# Antibody variants against a helix-turn-helix DNA binding domain protein

Target, a helix-turn-helix DNA binding domain protein: MTDLKVLDGAIAELAGVFGDGMTADHVGAKFTCSEADTIARLLVLAGHKDDAVNWLIGHAQGDEAEDSHFTYDEADPDDEGRILTEAELVEYVEGLAL

Starting Fv, with heavy (HC) and light (LC) chains each numbered sequentially: VH: QVQLVQSGAEVKKPGASVKVSCKAFGYTGARHSIHWVRQAPGQGLEWVGWIRPRIGKTNYAQKFQGRVTMTRDTSISTAYMELSRLRSDDTAVYYCARNAREPPALDIWGQGTMVTVSS VL: DIQMTQSPSSVSASVGDRVTIACRASESIQEHLNWYQQRPGKAPQLLIYAASILQSGVPSRFSGSGSGTDFTLTINSLQPEDFATYYCQQSYYYDSTFGGGTKLEIK

The predicted pose of the binder on its target:
Amino acid sequence: MTDLKVLDGAIAELAGVFGDGMTADHVGAKFTCSEADTIARLLVLAGHKDDAVNWLIGHAQGDEAEDSHFTYDEADPDDEGRILTEAELVEYVEGLAL
Amino acid sequence: QVQLVQSGAEVKKPGASVKVSCKAFGYTGARHSIHWVRQAPGQGLEWVGWIRPRIGKTNYAQKFQGRVTMTRDTSISTAYMELSRLRSDDTAVYYCARNAREPPALDIWGQGTMVTVSS
Amino acid sequence: DIQMTQSPSSVSASVGDRVTIACRASESIQEHLNWYQQRPGKAPQLLIYAASILQSGVPSRFSGSGSGTDFTLTINSLQPEDFATYYCQQSYYYDSTFGGGTKLEIK
């Protein structure tokens, strides 16, 4: 059986890796939204919400209108849209924990 | 109504290239990637690749890497797939399909384009 | 690459029957599994996405379930128009993959 303290330590190390802004900015866009959310969900469930948000900030730089971390006004066909803000990503990762 | 309309059937010899078009109607094309899927006679569906809607980034199945090129012309809402160095086992119906936003799924399909490669 | 295995490869059934088709992924794809129906000579049509959500206009006799690696498509009370080939597809990775198909034939 895995010691929960050892597991928590391993997850904290993972949070440091993926929550590092340089790492997230350089590799985040290589992950699909589903893959990126899988990482973020583990981090938020384990109490590393800030790292999950940092991870998704980096990932979202590669998102376009069809993607999960991007928003546009569906009623306005000329709205080019934008990636989610940090505040919106905070709410997004909280939704992943539910 | 929302639809994808593909170019007509092609007959090619081994070693040639083919370019299939896929024109979109009735939706904002800049918001959806286009996937290409082929089906050899009597066989299943095989994913070929996709092209992103705005900047034209592409992703190809490893099997087609180096032989397939996907492009788009946003001014006429048209995507293209070009397959080079054709061989007889490239004979198939080639479909384009639109990727739905969240969650990803191919929700609108073209009618298919038969490409026959024979000597 | 992720492999998608469908079973059975074909099934014979009668109008009114209940049919279940299985799809297995070689690694977890969570719920990112789509089902398509292809009638002879026609393009595929999206039936179910996200494992269990019916596409608009799909009859309620179709249902999907599963997550992770094991998924099923169920058709309750088969109708004549349901005799077709069914494909699963994972959309979790950028390199998408289809199952080999299940042909549903009239008995």
């Amino acid at each position: 059986m895995t010691d929960l303290k050892v597991l928590d330590g391993a997850i904290a190390e993972l949070a440091g890796v993926f929550g590092d802004g340089m790492t997230a900015d350089h590799v985040g866009a290589k992950f699909t939204c589903s893959e990126a959310d899988t990482i973020a969900r583990l981090l938020v469930l384990a109490g590393h919400k800030d790292d999950a948000v940092n991870w998704l900030i980096g990932h979202a730089q590669g998102d376009e209108a069809e993607d999960s971390h991007f928003t546009y006004d569906e009623a306005d066909p000329d709205d080019e849209g934008r990636i989610l803000t940090e505040a919106e990503l905070v709410e997004y990762v909280e939704g992943l924990a539910l | 109504q929302v639809q994808l309309v593909q170019s007509g059937a092609e007959v090619k010899k081994p070693g040639a290239s083919v370019k299939v078009s896929c024109k979109a109607f009735g939706y904002t094309g800049a918001r959806h990637s286009i996937h290409w899927v082929r089906q050899a006679p009597g066989q299943g569906l095989e994913w070929v690749g996709w092209i992103r809607p705005r900047i034209g980034k592409t992703n190809y199945a490893q099997k087609f890497q180096g032989r397939v090129t996907m492009t788009r012309d946003t001014s006429i809402s048209t995507a293209y797939m070009e397959l080079s160095r054709l061989r007889s086992d490239d004979t198939a119906v080639y479909y384009c399909a639109r990727n739905a936003r969240e969650p990803p799924a191919l929700d609108i399909w073209g009618q298919g384009t038969m490409v026959t490669v024979s000597s | 690459d992720i492999q998608m295995t469908q079973s059975p490869s074909s099934v014979s059934a009668s109008v009114g029957d209940r049919v279940t088709i299985a799809c297995r992924a070689s690694e977890s794809i969570q719920e990112h599994l789509n089902w398509y129906q292809q009638r002879p000579g026609k393009a595929p049509q999206l039936l179910i996405y996200a494992a269990s959500i019916l596409q608009s206009g799909v009859p309620s006799r179709f249902s999907g379930s599963g997550s992770g690696t094991d998924f099923t498509l169920t058709i309750n009370s088969l109708q004549p128009e349901d005799f077709a080939t069914y494909y699963c597809q994972q959309s979790y990775y950028y390199d998408s993959t289809f199952g080999g198909g299940t042909k549903l034939e009239i008995k």

All structures and outcomes here came from a prediction model rather than measurement, and real binding may differ.

## CDR-L3 and the heavy-chain loops

The first candidate, HC Glu102Leu + LC Tyr93Phe, was a poorer predicted binder than the start. HC Glu102 had lain against target Asp67 and Ser68, hydrogen-bonding to the serine, while LC Tyr93 rested on target Glu35. Both changes removed polar groups from a polar surface, a plausible cost, though the variant could not be placed reliably.

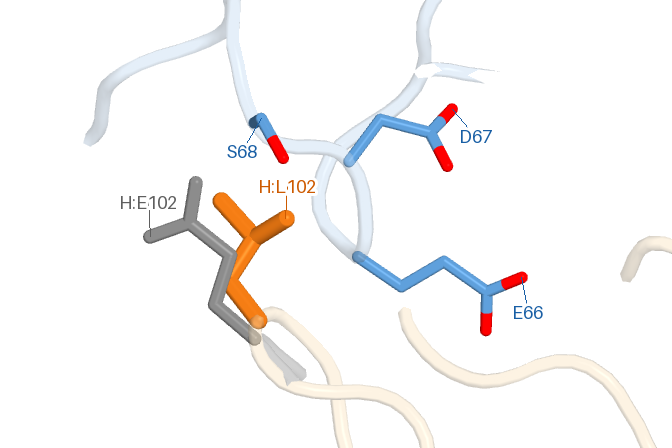
HC Glu102Leu overlaid on the earlier pose near target Glu66, Asp67 and Ser68, with the old side chain gray, the new one orange and the target blue. Only one of the repeated predictions is pictured each time, with dashes for its possible hydrogen bonds; the discussion ignores those that don't recur across predictions.

LC Tyr92Phe + LC Tyr93Arg was strongly favored by the calculation and became the best design so far. LC Phe92 gave up the hydrogen bond to target Thr38 but kept its backbone bond to Thr32 and its packing against Ser34 and Glu35. LC Arg93 formed a salt bridge with target Glu35, where tyrosine had only packed, and HC Arg101 gained one with target Glu74. The new charge pairs probably drove the gain, although neither change was tested alone.

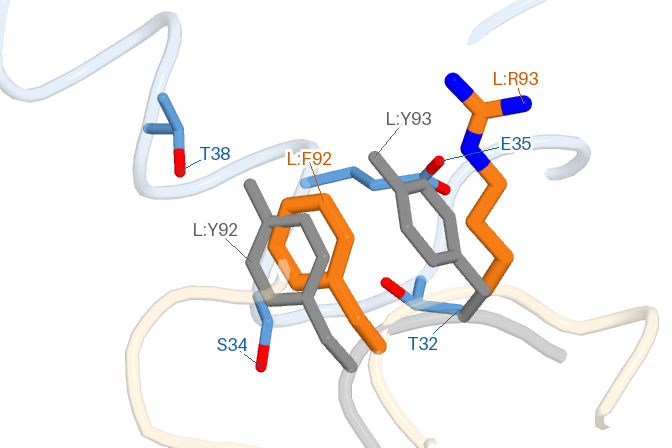
LC Tyr92Phe + LC Tyr93Arg with target Thr32, Ser34, Glu35 and Thr38.

With HC Pro53Arg + LC Tyr94Ser added to that design, the modelled interaction got weaker. The LC Tyr94 ring had covered target Lys30, Phe31 and Thr32, whereas the small serine only grazed Thr32. HC Arg53 hardly reached target Glu64, where the proline had packed, and neighboring HC Arg52 lost its salt bridge to Glu64 and its bond to the target Gly62 backbone, while gaining packing against Glu66.

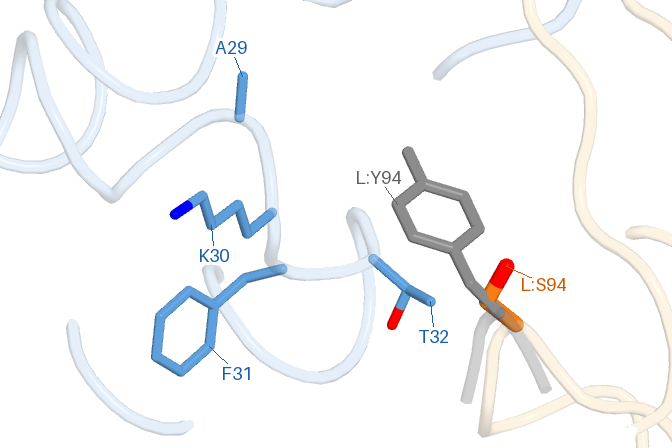
LC Tyr94Ser with target Ala29, Lys30, Phe31 and Thr32.

## CDR-H1, CDR-H2 and the light-chain rim

HC Ser33Gly + LC His32Tyr + LC Phe92Tyr was far less likely to bind, by the model, and gave no dependable complex. HC Ser33 had held target Glu66 through both backbone and side chain, and glycine lacks the hydroxyl. LC His32 had hydrogen-bonded to target Ser34, where a longer tyrosine may fit badly. LC Tyr92 had been accommodated in the start, making it a less obvious suspect.

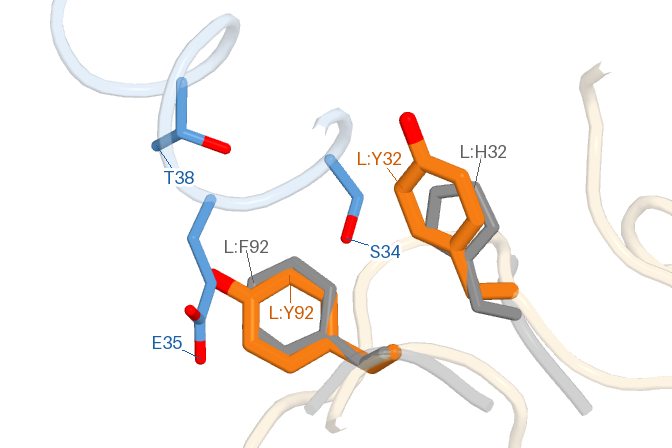
LC Phe92Tyr + LC His32Tyr with target Ser34, Glu35 and Thr38.

The calculation strongly disfavored HC Arg31His + LC Phe92Asp + LC Tyr94Arg. HC Arg31 had stretched along target Ala65 and Tyr72 to bond with the backbone of Asp76 and Asp79, a reach that histidine lacks. The light chain lost two packing rings, and LC Asp92 would have put negative charge beside target Glu35. With the binding mode unresolved, any of these could have been responsible.

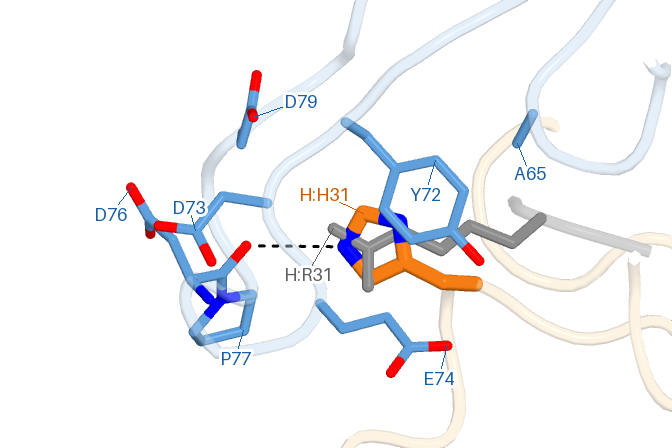
HC Arg31His with target Ala65, Tyr72, Asp76, Asp79 and their neighbors.

HC His32Tyr + HC Ile55Glu made a much poorer predicted binder, with no trustworthy placement. The original residues had only brushed target Glu66 and Glu64, respectively, so lost contacts did not explain the drop. Repulsion between HC Glu55 and target Glu64 was one possibility, and a CDR-H1 loop disturbed by the tyrosine was another.

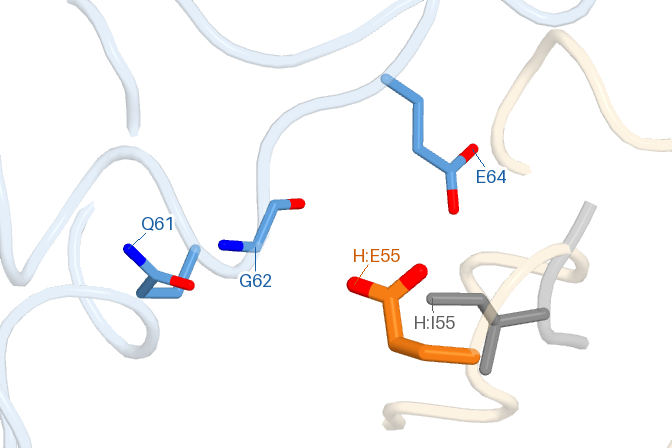
HC Ile55Glu with target Gln61, Gly62 and Glu64.

For HC Arg31Ala + HC Pro53Asp, the modelled interaction got much weaker. Alanine could supply neither the long packing surface of HC Arg31 nor its hydrogen bonds to the target backbone. Aspartate introduced an acid where HC Pro53 had leaned on target Glu64. Both explanations remained inferences, because the model did not settle on a complex.

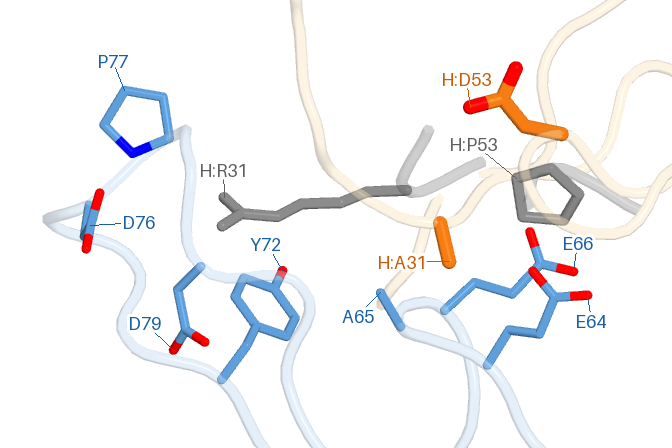
HC Arg31Ala + HC Pro53Asp overlaid on the earlier pose, with target residues including Glu64, Ala65, Tyr72, Asp76 and Asp79.

HC Ile55Arg + LC Tyr94Arg was heavily disfavored by the calculation and could not be positioned with confidence. HC Ile55 had made only glancing contact with target Glu64, but LC Arg94 replaced a well-packed ring with a positive charge near target Lys30. Extra positive charge was apparently not enough in itself, even against so acidic a target.

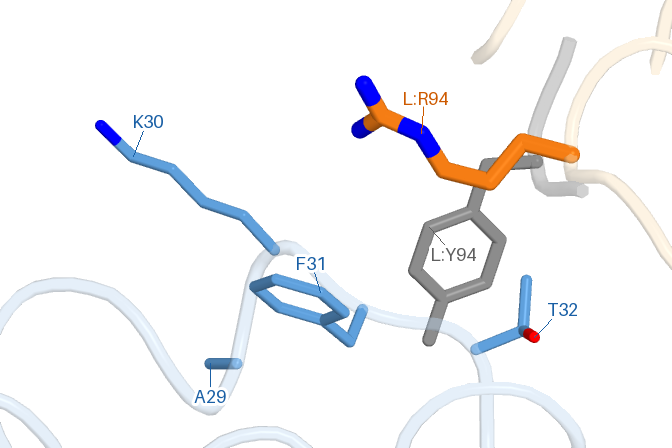
LC Tyr94Arg with target Ala29, Lys30, Phe31 and Thr32.

## Around target Ser34

The candidate carrying HC Glu102Asp + LC His32Phe was less likely to bind, by the model. The shorter HC Asp102 kept the main-chain bond with target Glu66 and hydrogen-bonded to Ser68, leaving behind both the packing and the like-charge contact with Asp67. LC Phe32 still lay against target Ser34 but could not hydrogen-bond to it, which may have outweighed any relief of repulsion.

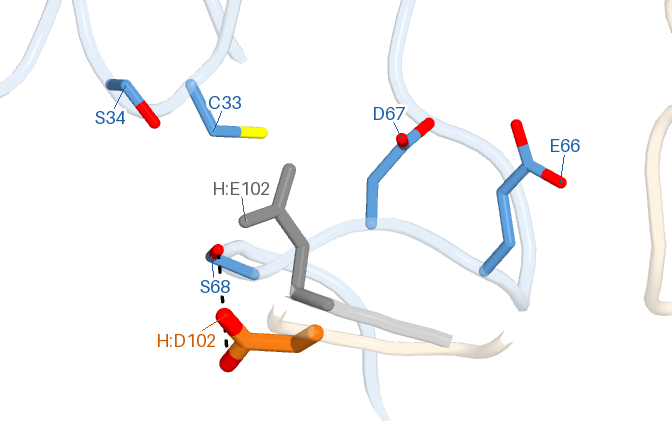
HC Glu102Asp with target Cys33, Ser34, Glu66, Asp67 and Ser68.

HC Thr28Ile + LC His32Asp was a better predicted binder and became the best design so far. HC Ile28 packed against target Pro77, which threonine had scarcely touched, giving the proline ring a suitably nonpolar partner. LC Asp32 retained the hydrogen bond to target Ser34 without the histidine's packing. That suggested the bond mattered more than the ring, although the two changes were not separated.

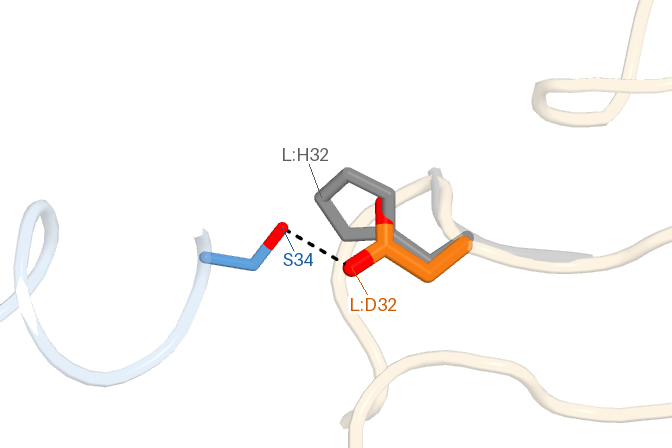
LC His32Asp with target Ser34.

## The heavy chain and the target's acidic loop

Against this new design, HC Arg52Leu + HC Arg101Asn + LC Phe92Tyr was strongly disfavored by the calculation. HC Arg52 had formed salt bridges with target Glu64, Glu66 and Asp67. HC Arg101 had paired with target Glu74, packed against Glu66 and Tyr72, and bonded to the backbone of Ala65 and Phe70. No credible complex emerged, more probably because both charges were gone than because the LC tyrosine had returned.

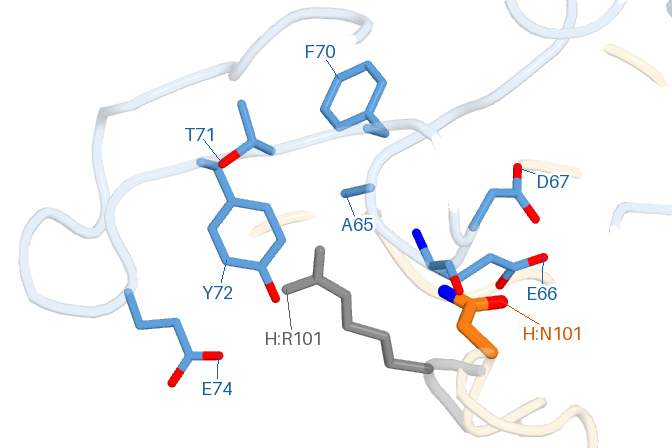
HC Arg101Asn overlaid on the earlier pose, with target residues including Ala65, Glu66, Phe70, Tyr72 and Glu74.

HC Arg54Asn + HC Arg101Phe gave a far poorer predicted binder of uncertain orientation. HC Arg54 had bonded to target Glu64 through its backbone, which asparagine could in principle preserve, though without the nearby positive charge. Phenylalanine at HC 101 might still have packed against target Tyr72, but could replace neither the arginine's hydrogen bonds nor its salt bridge.

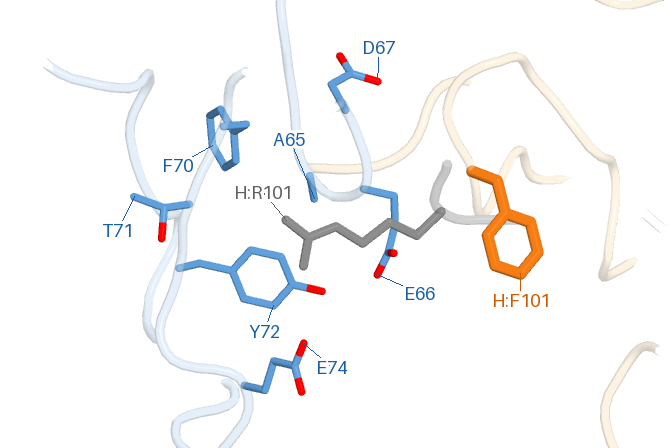
HC Arg101Phe with target residues including Ala65, Glu66, Phe70, Tyr72 and Glu74.

After HC Ser33Asp + LC Asp32Phe, the modelled interaction was much weaker, and the new contacts could not be read reliably. HC Asp33 would have faced target Glu66 with a like charge where serine had offered a hydroxyl. LC Phe32 again removed the side-chain hydrogen-bonding partner of target Ser34.

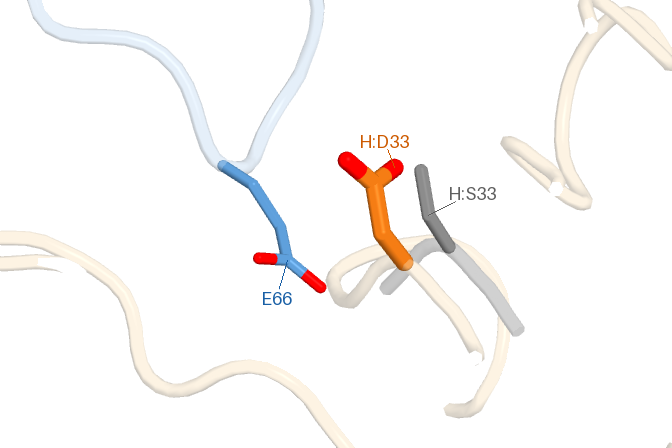
HC Ser33Asp with target Glu66.

HC Pro53Asp + HC Arg101Lys was, by the model, far less likely to bind, and its placement was unresolved. Lysine kept the charge at HC 101 but lacked the flat guanidinium group suited to bridging the backbone of target Ala65 and Phe70. This did not prove that arginine was essential, since HC Asp53 beside target Glu64 could also have explained the loss.

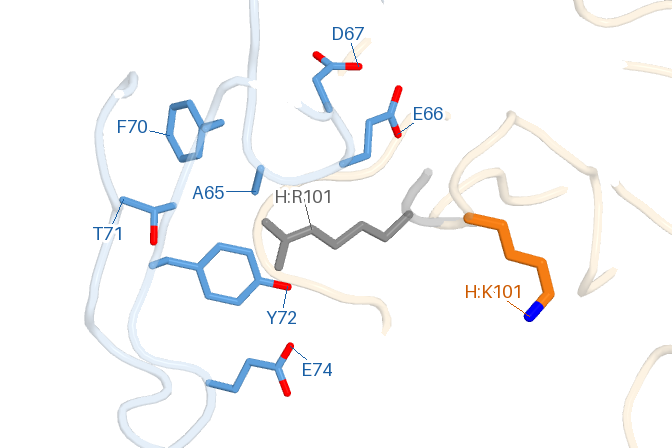
HC Arg101Lys overlaid on the earlier pose, with target residues including Ala65, Glu66, Phe70, Tyr72 and Glu74.

HC Gly29Phe + HC Ala30Thr + HC Ala100Lys was favored by the calculation and became the best design so far. HC 29 still made no persistent target contact, HC 30 shifted its faint touch from target Ala65 to Glu64, and HC 100 still only skimmed Glu66. HC Arg52 gained packing against target Glu66 but lost its bond to the Gly62 backbone, while target Glu64 lost the HC Pro53 packing and the HC Arg54 backbone bond. These contacts did not explain the gain, which might have come from a firmer CDR-H1 or from lysine's charge near the acidic loop.

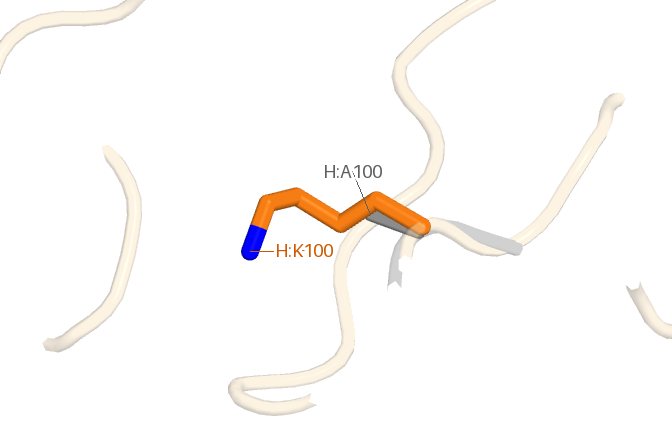
HC Ala100Lys, with no target residue close enough to be drawn.

Built on that design, HC Ser33Asn + HC Arg101Phe was a much poorer predicted binder, with no well-defined complex. Asparagine may have been too bulky to reproduce the serine's bonds to target Glu66. Phenylalanine could not maintain the salt bridge from HC Arg101 to target Glu74.

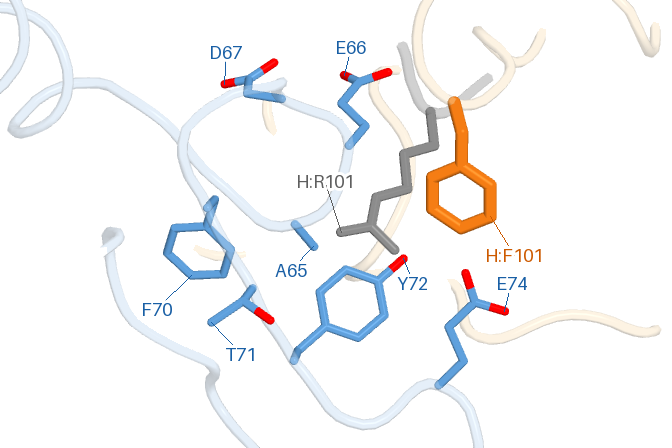
HC Arg101Phe with target Glu66, Tyr72, Glu74 and nearby residues.

## The whole interface

The best design overall carried HC Thr28Ile + HC Gly29Phe + HC Ala30Thr + HC Ala100Lys + LC His32Asp + LC Tyr92Phe + LC Tyr93Arg. It was a far better predicted binder than the start, and its interface was modelled with confidence.

Its sequence: VH: QVQLVQSGAEVKKPGASVKVSCKAFGYIFTRHSIHWVRQAPGQGLEWVGWIRPRIGKTNYAQKFQGRVTMTRDTSISTAYMELSRLRSDDTAVYYCARNKREPPALDIWGQGTMVTVSS VL: DIQMTQSPSSVSASVGDRVTIACRASESIQEDLNWYQQRPGKAPQLLIYAASILQSGVPSRFSGSGSGTDFTLTINSLQPEDFATYYCQQSFRYDSTFGGGTKLEIK

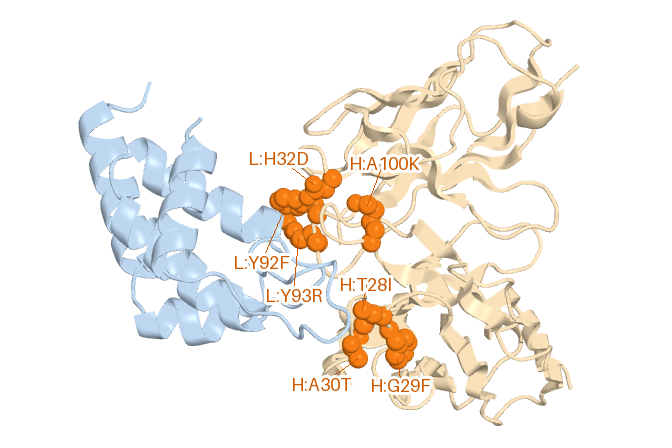
The final complex, with the target pale blue, the binder pale orange and the side chains that differ from the start as orange spheres.

Along the target's acidic loop, the predictions favored well-placed arginines: HC Arg52 at Glu66 and Asp67, HC Arg54 now salt-bridged to Glu64, HC Arg101 at Tyr72 and Glu74, and HC Arg31 reaching the backbone of Asp76 and Asp79. Compact polar side chains, HC Ser33 and HC Asn99, hydrogen-bonded to target Glu66, as did the backbone of HC Glu102. Nonpolar HC Ile28 suited target Pro77.

Across target Lys30 to Thr38, they favored aromatic rings at LC 92 and 94, arginine at LC 93 for target Glu35, and a compact hydrogen-bonding residue at LC 32 for target Ser34, with LC Gln30 bonding to target Thr38.

They disfavored candidates that replaced the heavy-chain contact arginines, HC Ser33 or LC Tyr94, put acids at HC 33, 53 or 55, or placed phenylalanine or tyrosine at LC 32. Because every candidate combined changes, these preferences were inferred from patterns rather than isolated one position at a time.